The target is a MarR family EPS-associated transcriptional regulator from Pseudomonadota.

Target sequence: MTPAEQVHLRILRIVEEEPQINQRQLAERLGASLGKTNYLLKALLNKGYIKAGSFLRAEDKLKYAYLLTPEGLGAKLRLTRNYLARKEEEYVAMKVEIERMRAELAAQDDQGKETKH

Starting nanobody binder, numbered sequentially along the chain: QLQLQESGPGLVKPSETLSLTCTVSGGSVSTDFVLWGWIRQPPGKGLEWIGHILNGRNTYYEPSLENRVTISVDTSKNQFSLKLSSVTAADTAVYYCARFDMQDGEYHRGQGTLVTVSS

Predicted complex (target, then binder):
Amino acid sequence: MTPAEQVHLRILRIVEEEPQINQRQLAERLGASLGKTNYLLKALLNKGYIKAGSFLRAEDKLKYAYLLTPEGLGAKLRLTRNYLARKEEEYVAMKVEIERMRAELAAQDDQGKETKH
Amino acid sequence: QLQLQESGPGLVKPSETLSLTCTVSGGSVSTDFVLWGWIRQPPGKGLEWIGHILNGRNTYYEPSLENRVTISVDTSKNQFSLKLSSVTAADTAVYYCARFDMQDGEYHRGQGTLVTVSS
């Protein structure tokens, strides 16, 4: 899973949770510049994963919302599966490392007991 | 300094195409993440959203009007336009062009132009 794909997944999740988020707010959530946020959103629009709808309120003001397309929902699910698989691999590797360190310390303790001289 | 001005015929015959242009000054129709749209107000009724165009290519239309409406951009003239085909008296309204900036949430609307559909 590339860094770009990780950022795309994060944006798709934020947009799903907060459809009316503006780009300045999204940039804050991402820890990114407004320009980089613009670039990332444009990429997702061009891929067809999101679209922007607008609607009129009684107060004569337009509001908009980001909407995940069927393609975007599919991409979100695929990226989620890939991310989970990667995290499961990391968990297994971490578990192995922890057990190796425990065995090393246990061997150190046993060695100390036997060499009391 | 951003200004939007509607222009076009004020009288249109039934079954013909209503055609309006919005001239933009103090900004560019090519600006990314700006919704360029059209709304209308029929006599004695509230405002109705017609549609908008995003980034010069992504169009979104009110479902009840979708098969009669086209919104497009002319970057060389810094304008965007509305075409509404097969008009009836029900399409008589004050038509407004509008700009919504998705970066900061700013909204601008033109002064409006009355279009009457009549024989």
């Amino acid at each position: 899973m590339t860094p770009a794909e990780q950022v795309h997944l994060r944006i798709l999740r934020i947009v799903e949770e907060e459809p009316q988020i503006n780009q300045r707010q999204l940039a804050e959530r991402l820890g990114a510049s407004l320009g980089k946020t613009n670039y990332l959103l444009k990429a997702l629009l061009n891929k067809g994963y999101i679209k922007a709808g607008s609607f009129l309120r009684a107060e004569d003001k337009l509001k908009y919302a980001y909407l995940l397309t069927p393609e975007g929902l599919g991409a979100k699910l695929r990226l989620t599966r890939n991310y989970l698989a990667r995290k499961e691999e990391e968990y297994v590797a971490m578990k192995v490392e922890i057990e190796r360190m425990r065995a090393e310390l246990a061997a150190q303790d046993d060695q100390g007991k036997e060499t009391k001289h | 300094q951003l200004q939007l001005q509607e222009s076009g015929p004020g009288l249109v015959k039934p079954s013909e195409t209503l055609s309006l242009t919005c001239t933009v000054s103090g900004g560019s129709v090519s600006t990314d993440f700006v919704l360029w749209g059209w709304i209308r107000q029929p006599p004695g009724k509230g405002l109705e959203w017609i549609g908008h165009i995003l980034n010069g290519r992504n169009t979104y239309y009110e479902p009840s009007l979708e098969n009669r409406v086209t919104i497009s951009v002319d970057t060389s003239k810094n304008q965007f336009s509305l075409k509404l085909s097969s008009v009836t008296a029900a399409d008589t309204a004050v038509y407004y062009c509008a700009r919504f900036d998705m970066q900061d949430g700013e909204y601008h609307r033109g002064q409006g132009t009355l279009v009457t559909v009549s024989s």

All structures, and all judgments of whether binding rises, falls or holds, are computed rather than measured.

## Design 1: position 103

Should the binder's Gln103 to Val, in CDR3, count as a predicted gain-of-binding variant?

Result: Yes, it gains predicted binding. Glutamine packs only against target Gln23, whereas valine also reaches Arg24 and Leu34, so a compact nonpolar group seems to suit this helical surface. This design becomes the template, the best so far and the base for further substitutions.

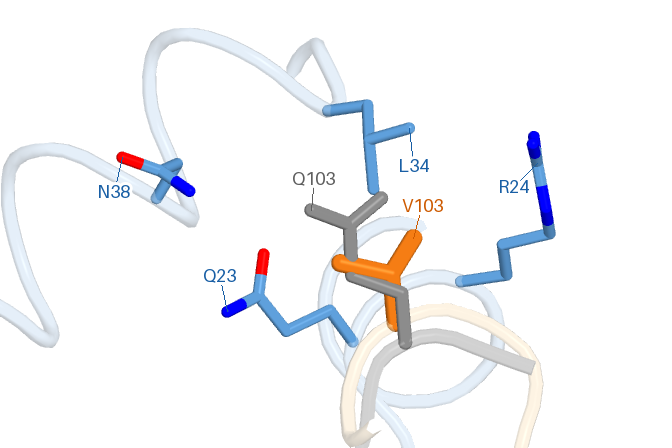
Gln103 to Val, with the old side chain gray, the new one orange, and target Gln23, Arg24, Leu34 and Asn38 blue. Throughout, dashed lines are the polar contacts of just the one model drawn; the discussion ignores those that don't recur across predictions.

## Design 2: position 33

Is Phe33 to Ile, in CDR1, expected to hold the target more firmly than the template does?

Result: No, far less firmly, by prediction. Phenylalanine lies against the target's helical residues Gln23, Asn38, Leu41, Lys42 and Leu45. Isoleucine may be too small to span them, but this design cannot be placed reliably on the target.

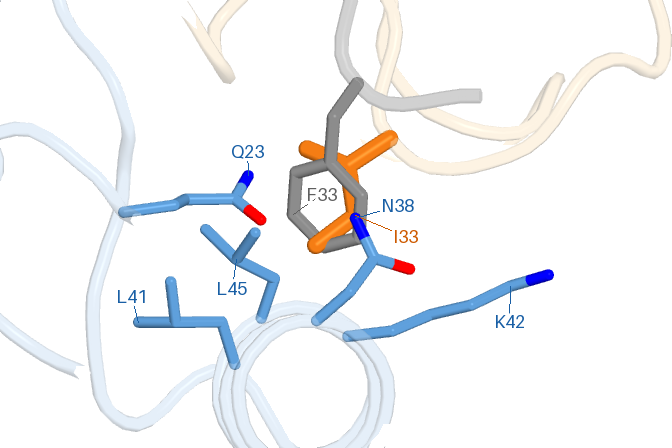
Phe33 to Ile, beside target Gln23, Asn38, Leu41, Lys42 and Leu45.

## Design 3: position 58

Is Asn58 to Tyr, in CDR2, a predicted upgrade?

Result: Yes, a large one. Asparagine has no stable contact, while tyrosine rests on target Leu45 and hydrogen-bonds to Asn46. Its ring and hydroxyl apparently match this pairing of nonpolar and polar neighbours. Tyr58 joins Val103 in the template.

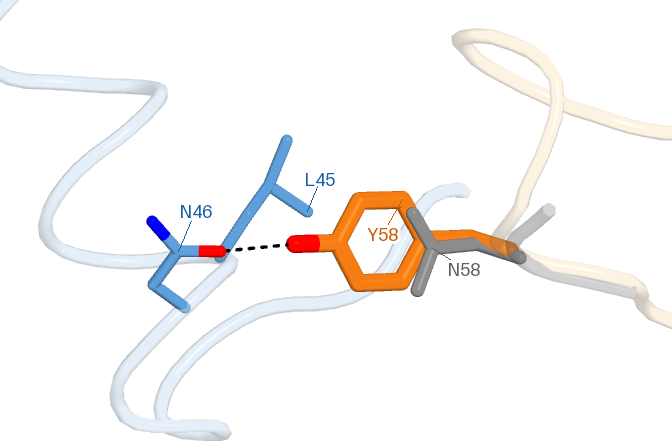
Asn58 to Tyr, beside target Leu45 and Asn46.

## Design 4: position 52

Is the His52 to Leu variant, in CDR2, modelled as a weaker or stronger partner?

Result: Much weaker, the prediction suggests. Histidine hydrogen-bonds to the backbone of target Ala52 and touches Gly53 and Tyr64. Leucine's side chain cannot form that bond and finds no lasting contact, which probably explains the loss.

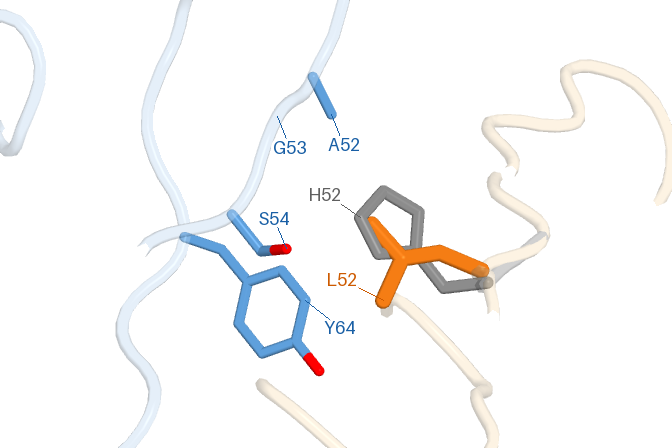
His52 to Leu, beside target Ala52, Gly53, Ser54 and Tyr64.

## Design 5: position 60

True or false: Tyr60 to Leu, in CDR2, boosts predicted affinity.

Result: False; predicted affinity stays about level. Tyrosine packs against target Lys51 and Ala52 and hydrogen-bonds to the latter's backbone, while leucine only grazes this strand. Gains elsewhere, including a hydrogen bond from binder His52 to target Ser54, may compensate. The template keeps Tyr60.

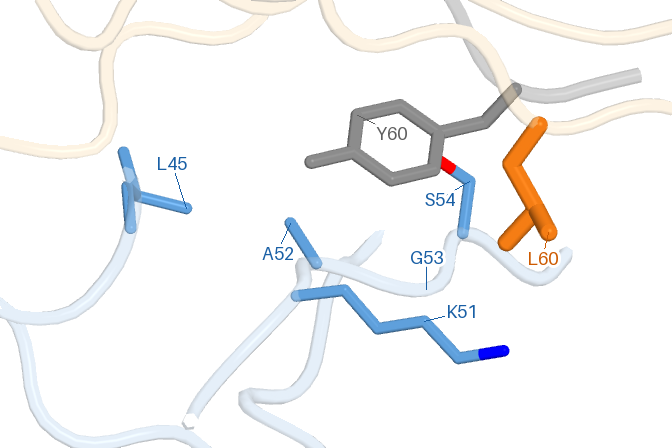
Tyr60 to Leu, beside target Lys51, Ala52, Gly53 and Ser54.

## Design 6: position 35

Does Leu35 to Val, in CDR1, sacrifice computed binding strength?

Result: Yes, computed strength drops. Leucine touches target Ala52 and Tyr64, but valine reaches only Tyr64. Design 5 loses the same Ala52 contact without penalty, so reduced nonpolar bulk may matter more than that one contact.

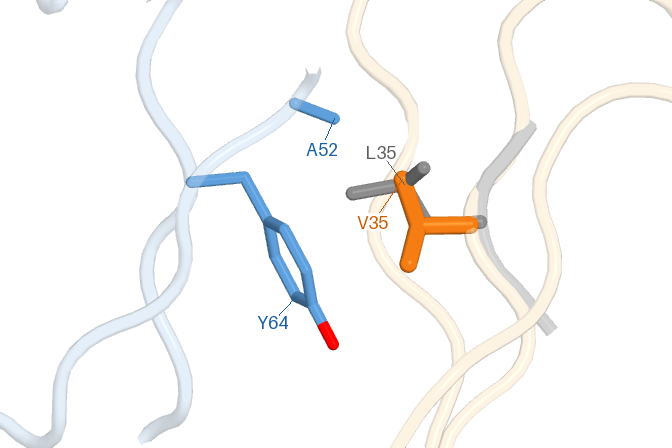
Leu35 to Val, beside target Ala52 and Tyr64.

## Design 7: position 58

Should Tyr58 to Glu be considered a predicted gain-of-binding variant?

Result: No, predicted binding falls sharply. The packing against target Leu45 and the hydrogen bond to Asn46 both disappear, leaving glutamate just brushing Asn46. A charged group is probably poor cover for leucine.

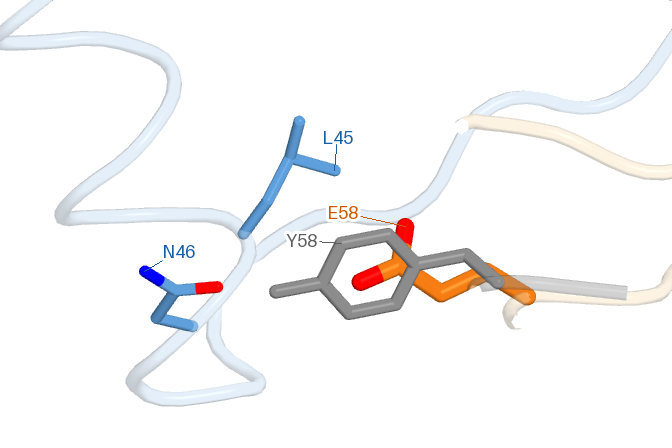
Tyr58 to Glu, beside target Leu45 and Asn46.

## Design 8: position 60

Would Tyr60 to Ile be expected to grip the target more firmly than the template?

Result: No, the expected grip is about as firm. Isoleucine keeps the contact with target Lys51 but gives up both packing and hydrogen bonding at Ala52. As with leucine, the ring and hydroxyl seem dispensable. The template is unchanged.

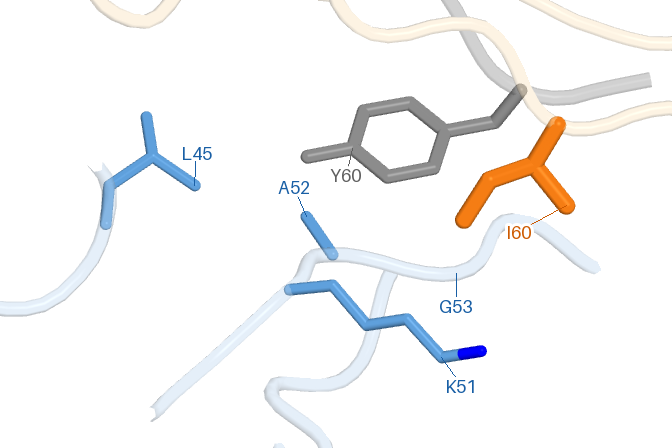
Tyr60 to Ile, beside target Leu45, Lys51, Ala52 and Gly53.

## Design 9: position 54

Is the binder's Leu54 to Asn, in CDR2, a computed upgrade?

Result: No, a large computed downgrade. Leucine makes a hydrophobic contact with target Leu45, which polar asparagine would plausibly replace badly. No dependable structure of the complex emerges to confirm this.

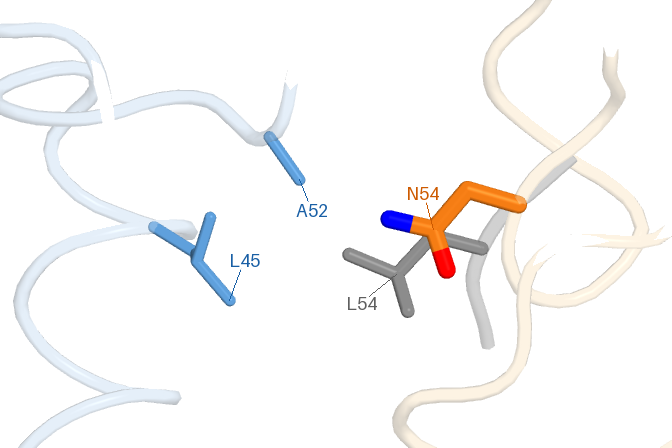
Leu54 to Asn, beside target Leu45 and Ala52.

## Design 10: position 35

Does Leu35 to Ala make a weaker or stronger predicted partner?

Result: Weaker, as modelled. Like valine, alanine retains target Tyr64 and loses Ala52, again suggesting that smaller side chains underfill this space.

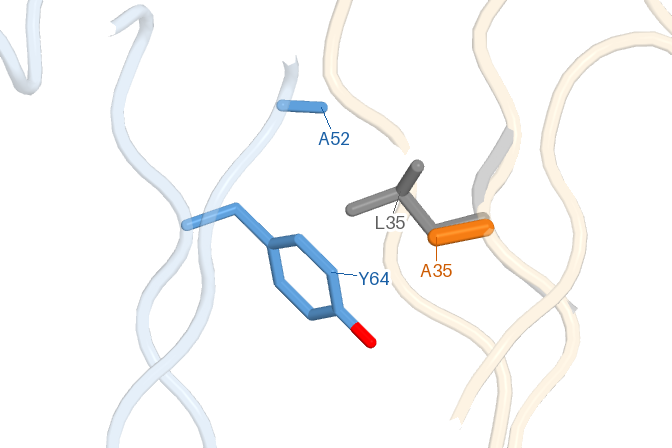
Leu35 to Ala, beside target Ala52 and Tyr64.

## Design 11: position 103

True or false: Val103 to Tyr raises modelled affinity.

Result: False; modelled affinity falls steeply. Tyrosine preserves the backbone hydrogen bonds to target Gln23 and Arg24 and adds a hydrogen bond to Asn38, but loses valine's packing against Arg24 and Leu34. Glutamine also lacks that packing, so a close nonpolar fit appears to outweigh an extra polar contact.

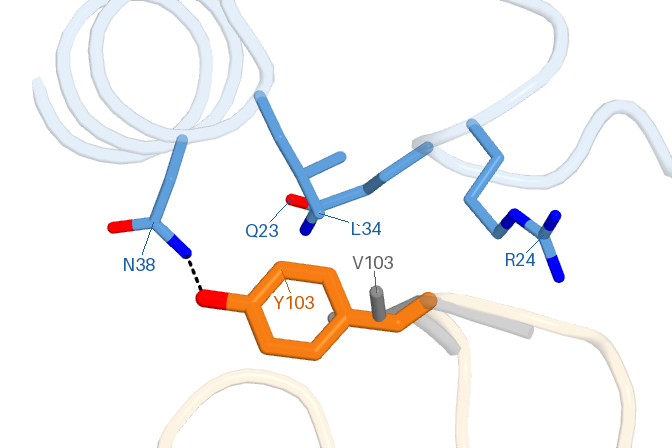
Val103 to Tyr, beside target Gln23, Arg24, Leu34 and Asn38.

## Design 12: position 35

Does Leu35 to Asp give up predicted binding strength?

Result: Yes, the predicted loss is large. Aspartate leaves both target Ala52 and Tyr64 and merely skims Gly53. Putting a charge in this nonpolar space likely adds to the cost of a shorter side chain.

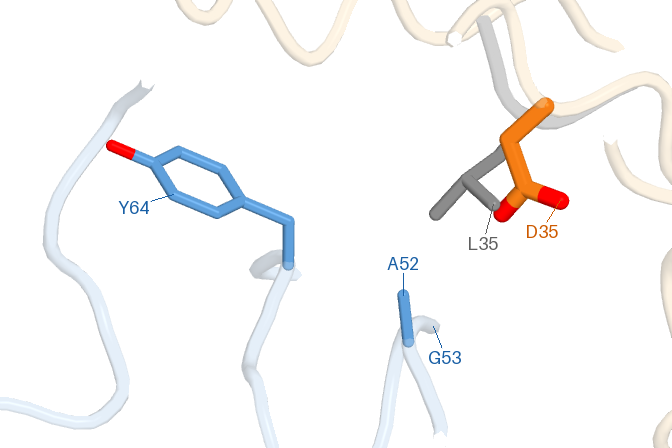
Leu35 to Asp, beside target Ala52, Gly53 and Tyr64.

## Design 13: position 32

Should Asp32 to Glu, in CDR1, count as a computed gain in binding?

Result: No, the computed effect is roughly neutral. Both acids form a salt bridge with target Lys42, although only aspartate also packs against it. Keeping the charge pair seems sufficient. Asp32 stays in the template.

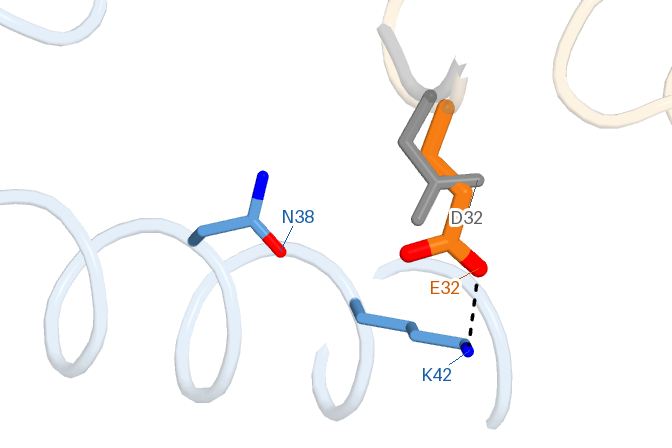
Asp32 to Glu, beside target Asn38 and Lys42.

## Design 14: position 104

Is Asp104 to Asn, in CDR3, predicted to leave the target more firmly bound?

Result: No, about as firmly, by prediction. Aspartate lightly touches target Asn22 and Arg24, whereas asparagine hydrogen-bonds to Arg24. The new bond may simply offset the lost negative charge near arginine. The template keeps Asp104.

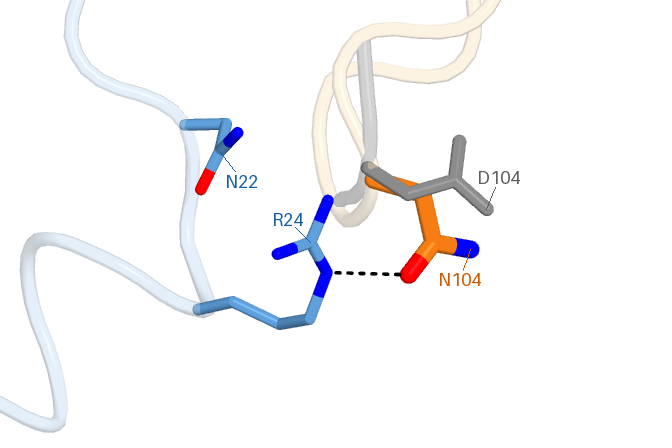
Asp104 to Asn, beside target Asn22 and Arg24.

## Design 15: position 33

Is Phe33 to Tyr an expected upgrade?

Result: No, a large downgrade is expected. Phenylalanine's site among target Gln23, Asn38, Leu41, Lys42 and Leu45 may not accommodate an added hydroxyl. That reading is tentative, since this design's position on the target is uncertain.

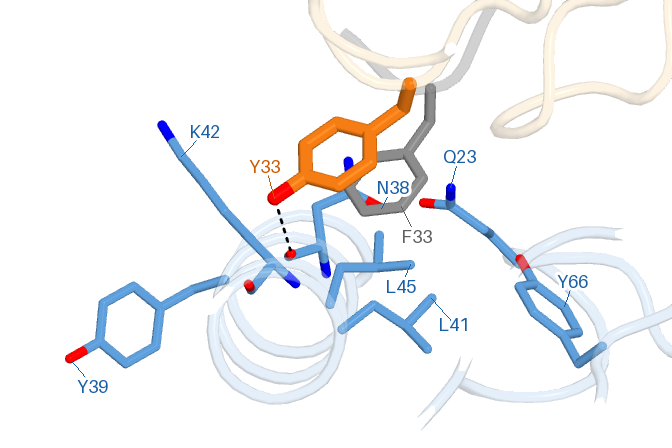
Phe33 to Tyr, beside target Gln23, Asn38, Leu41, Lys42 and Leu45.

## Design 16: position 33

Is the Phe33 to Glu variant a weaker or stronger computed partner?

Result: Far weaker, as computed. Glutamate hydrogen-bonds to target Gln23 and Tyr66 and still touches Asn38, but loses Leu41, Lys42 and Leu45. Polar bonds apparently cannot replace the ring's hydrophobic packing.

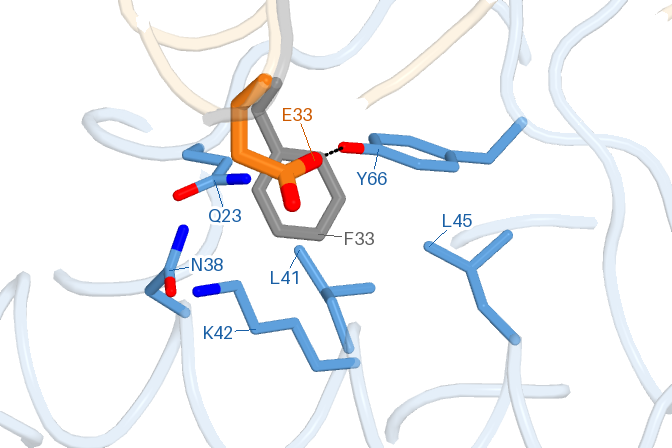
Phe33 to Glu, beside target Gln23, Asn38, Leu41, Lys42, Leu45 and Tyr66.

## Design 17: position 33

True or false: Phe33 to Leu increases predicted affinity.

Result: False; predicted affinity drops a long way. Of the ring's target partners, leucine keeps only Asn38. Together, the substitutions here suggest that the site needs phenylalanine's size and flat shape as well as its hydrophobicity.

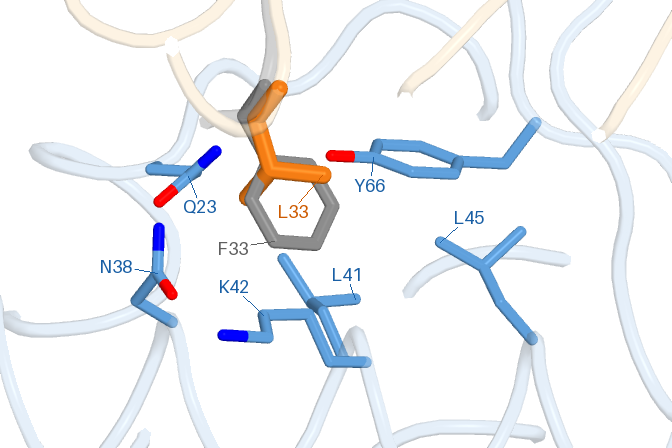
Phe33 to Leu, beside target Gln23, Asn38, Leu41, Lys42 and Leu45.

## Design 18: position 100

Does Phe100 to Val, in CDR3, sacrifice modelled binding strength?

Result: No, modelled strength improves. In the template, phenylalanine touches only target Tyr64, while valine also meets Leu62. Binder Trp49 gains target Phe55 and Leu56, and binder Ile39 trades target Leu62 for Leu56, though some CDR1 packing is lost. The smaller side chain may let the framework settle against the target's strands. Val100 enters the template.

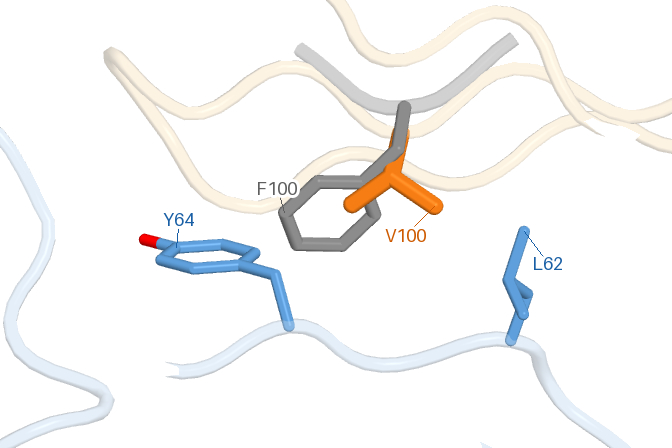
Phe100 to Val, beside target Leu62 and Tyr64.

## What the target wants

The best design combines Asn58 to Tyr, Phe100 to Val and Gln103 to Val, and is predicted to bind far better than the start.

Final sequence: QLQLQESGPGLVKPSETLSLTCTVSGGSVSTDFVLWGWIRQPPGKGLEWIGHILNGRYTYYEPSLENRVTISVDTSKNQFSLKLSSVTAADTAVYYCARVDMVDGEYHRGQGTLVTVSS

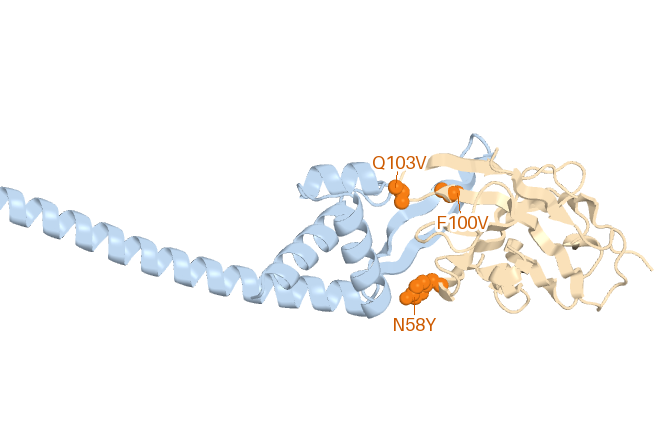
The final complex, with the target pale blue, the binder pale orange and the side chains that differ from the start as orange spheres.

Against the target's helices, the predictions favor closely fitted hydrophobic side chains. Binder Phe33 tolerates none of Ile, Leu, Tyr or Glu. It shares target Leu45 with binder Leu54 and Tyr58, and the tyrosine also hydrogen-bonds to target Asn46. At binder position 103, compact valine is preferred to glutamine or tyrosine.

Along the target's strands, they favor a hydrogen-bonding histidine at binder position 52, leucine's nonpolar bulk at 35, and valine over phenylalanine at 100. There is more freedom at binder positions 60 (Tyr, Leu or Ile), 32 (either acid) and 104 (Asp or Asn).

The predictions argue against shrinking binder Leu35, removing the hydrogen bond of His52, or placing an acid or amide where Phe33, Leu35, Leu54 or Tyr58 covers nonpolar target surface. In these designs, a hydrogen bond gained at the expense of close packing is a poor trade.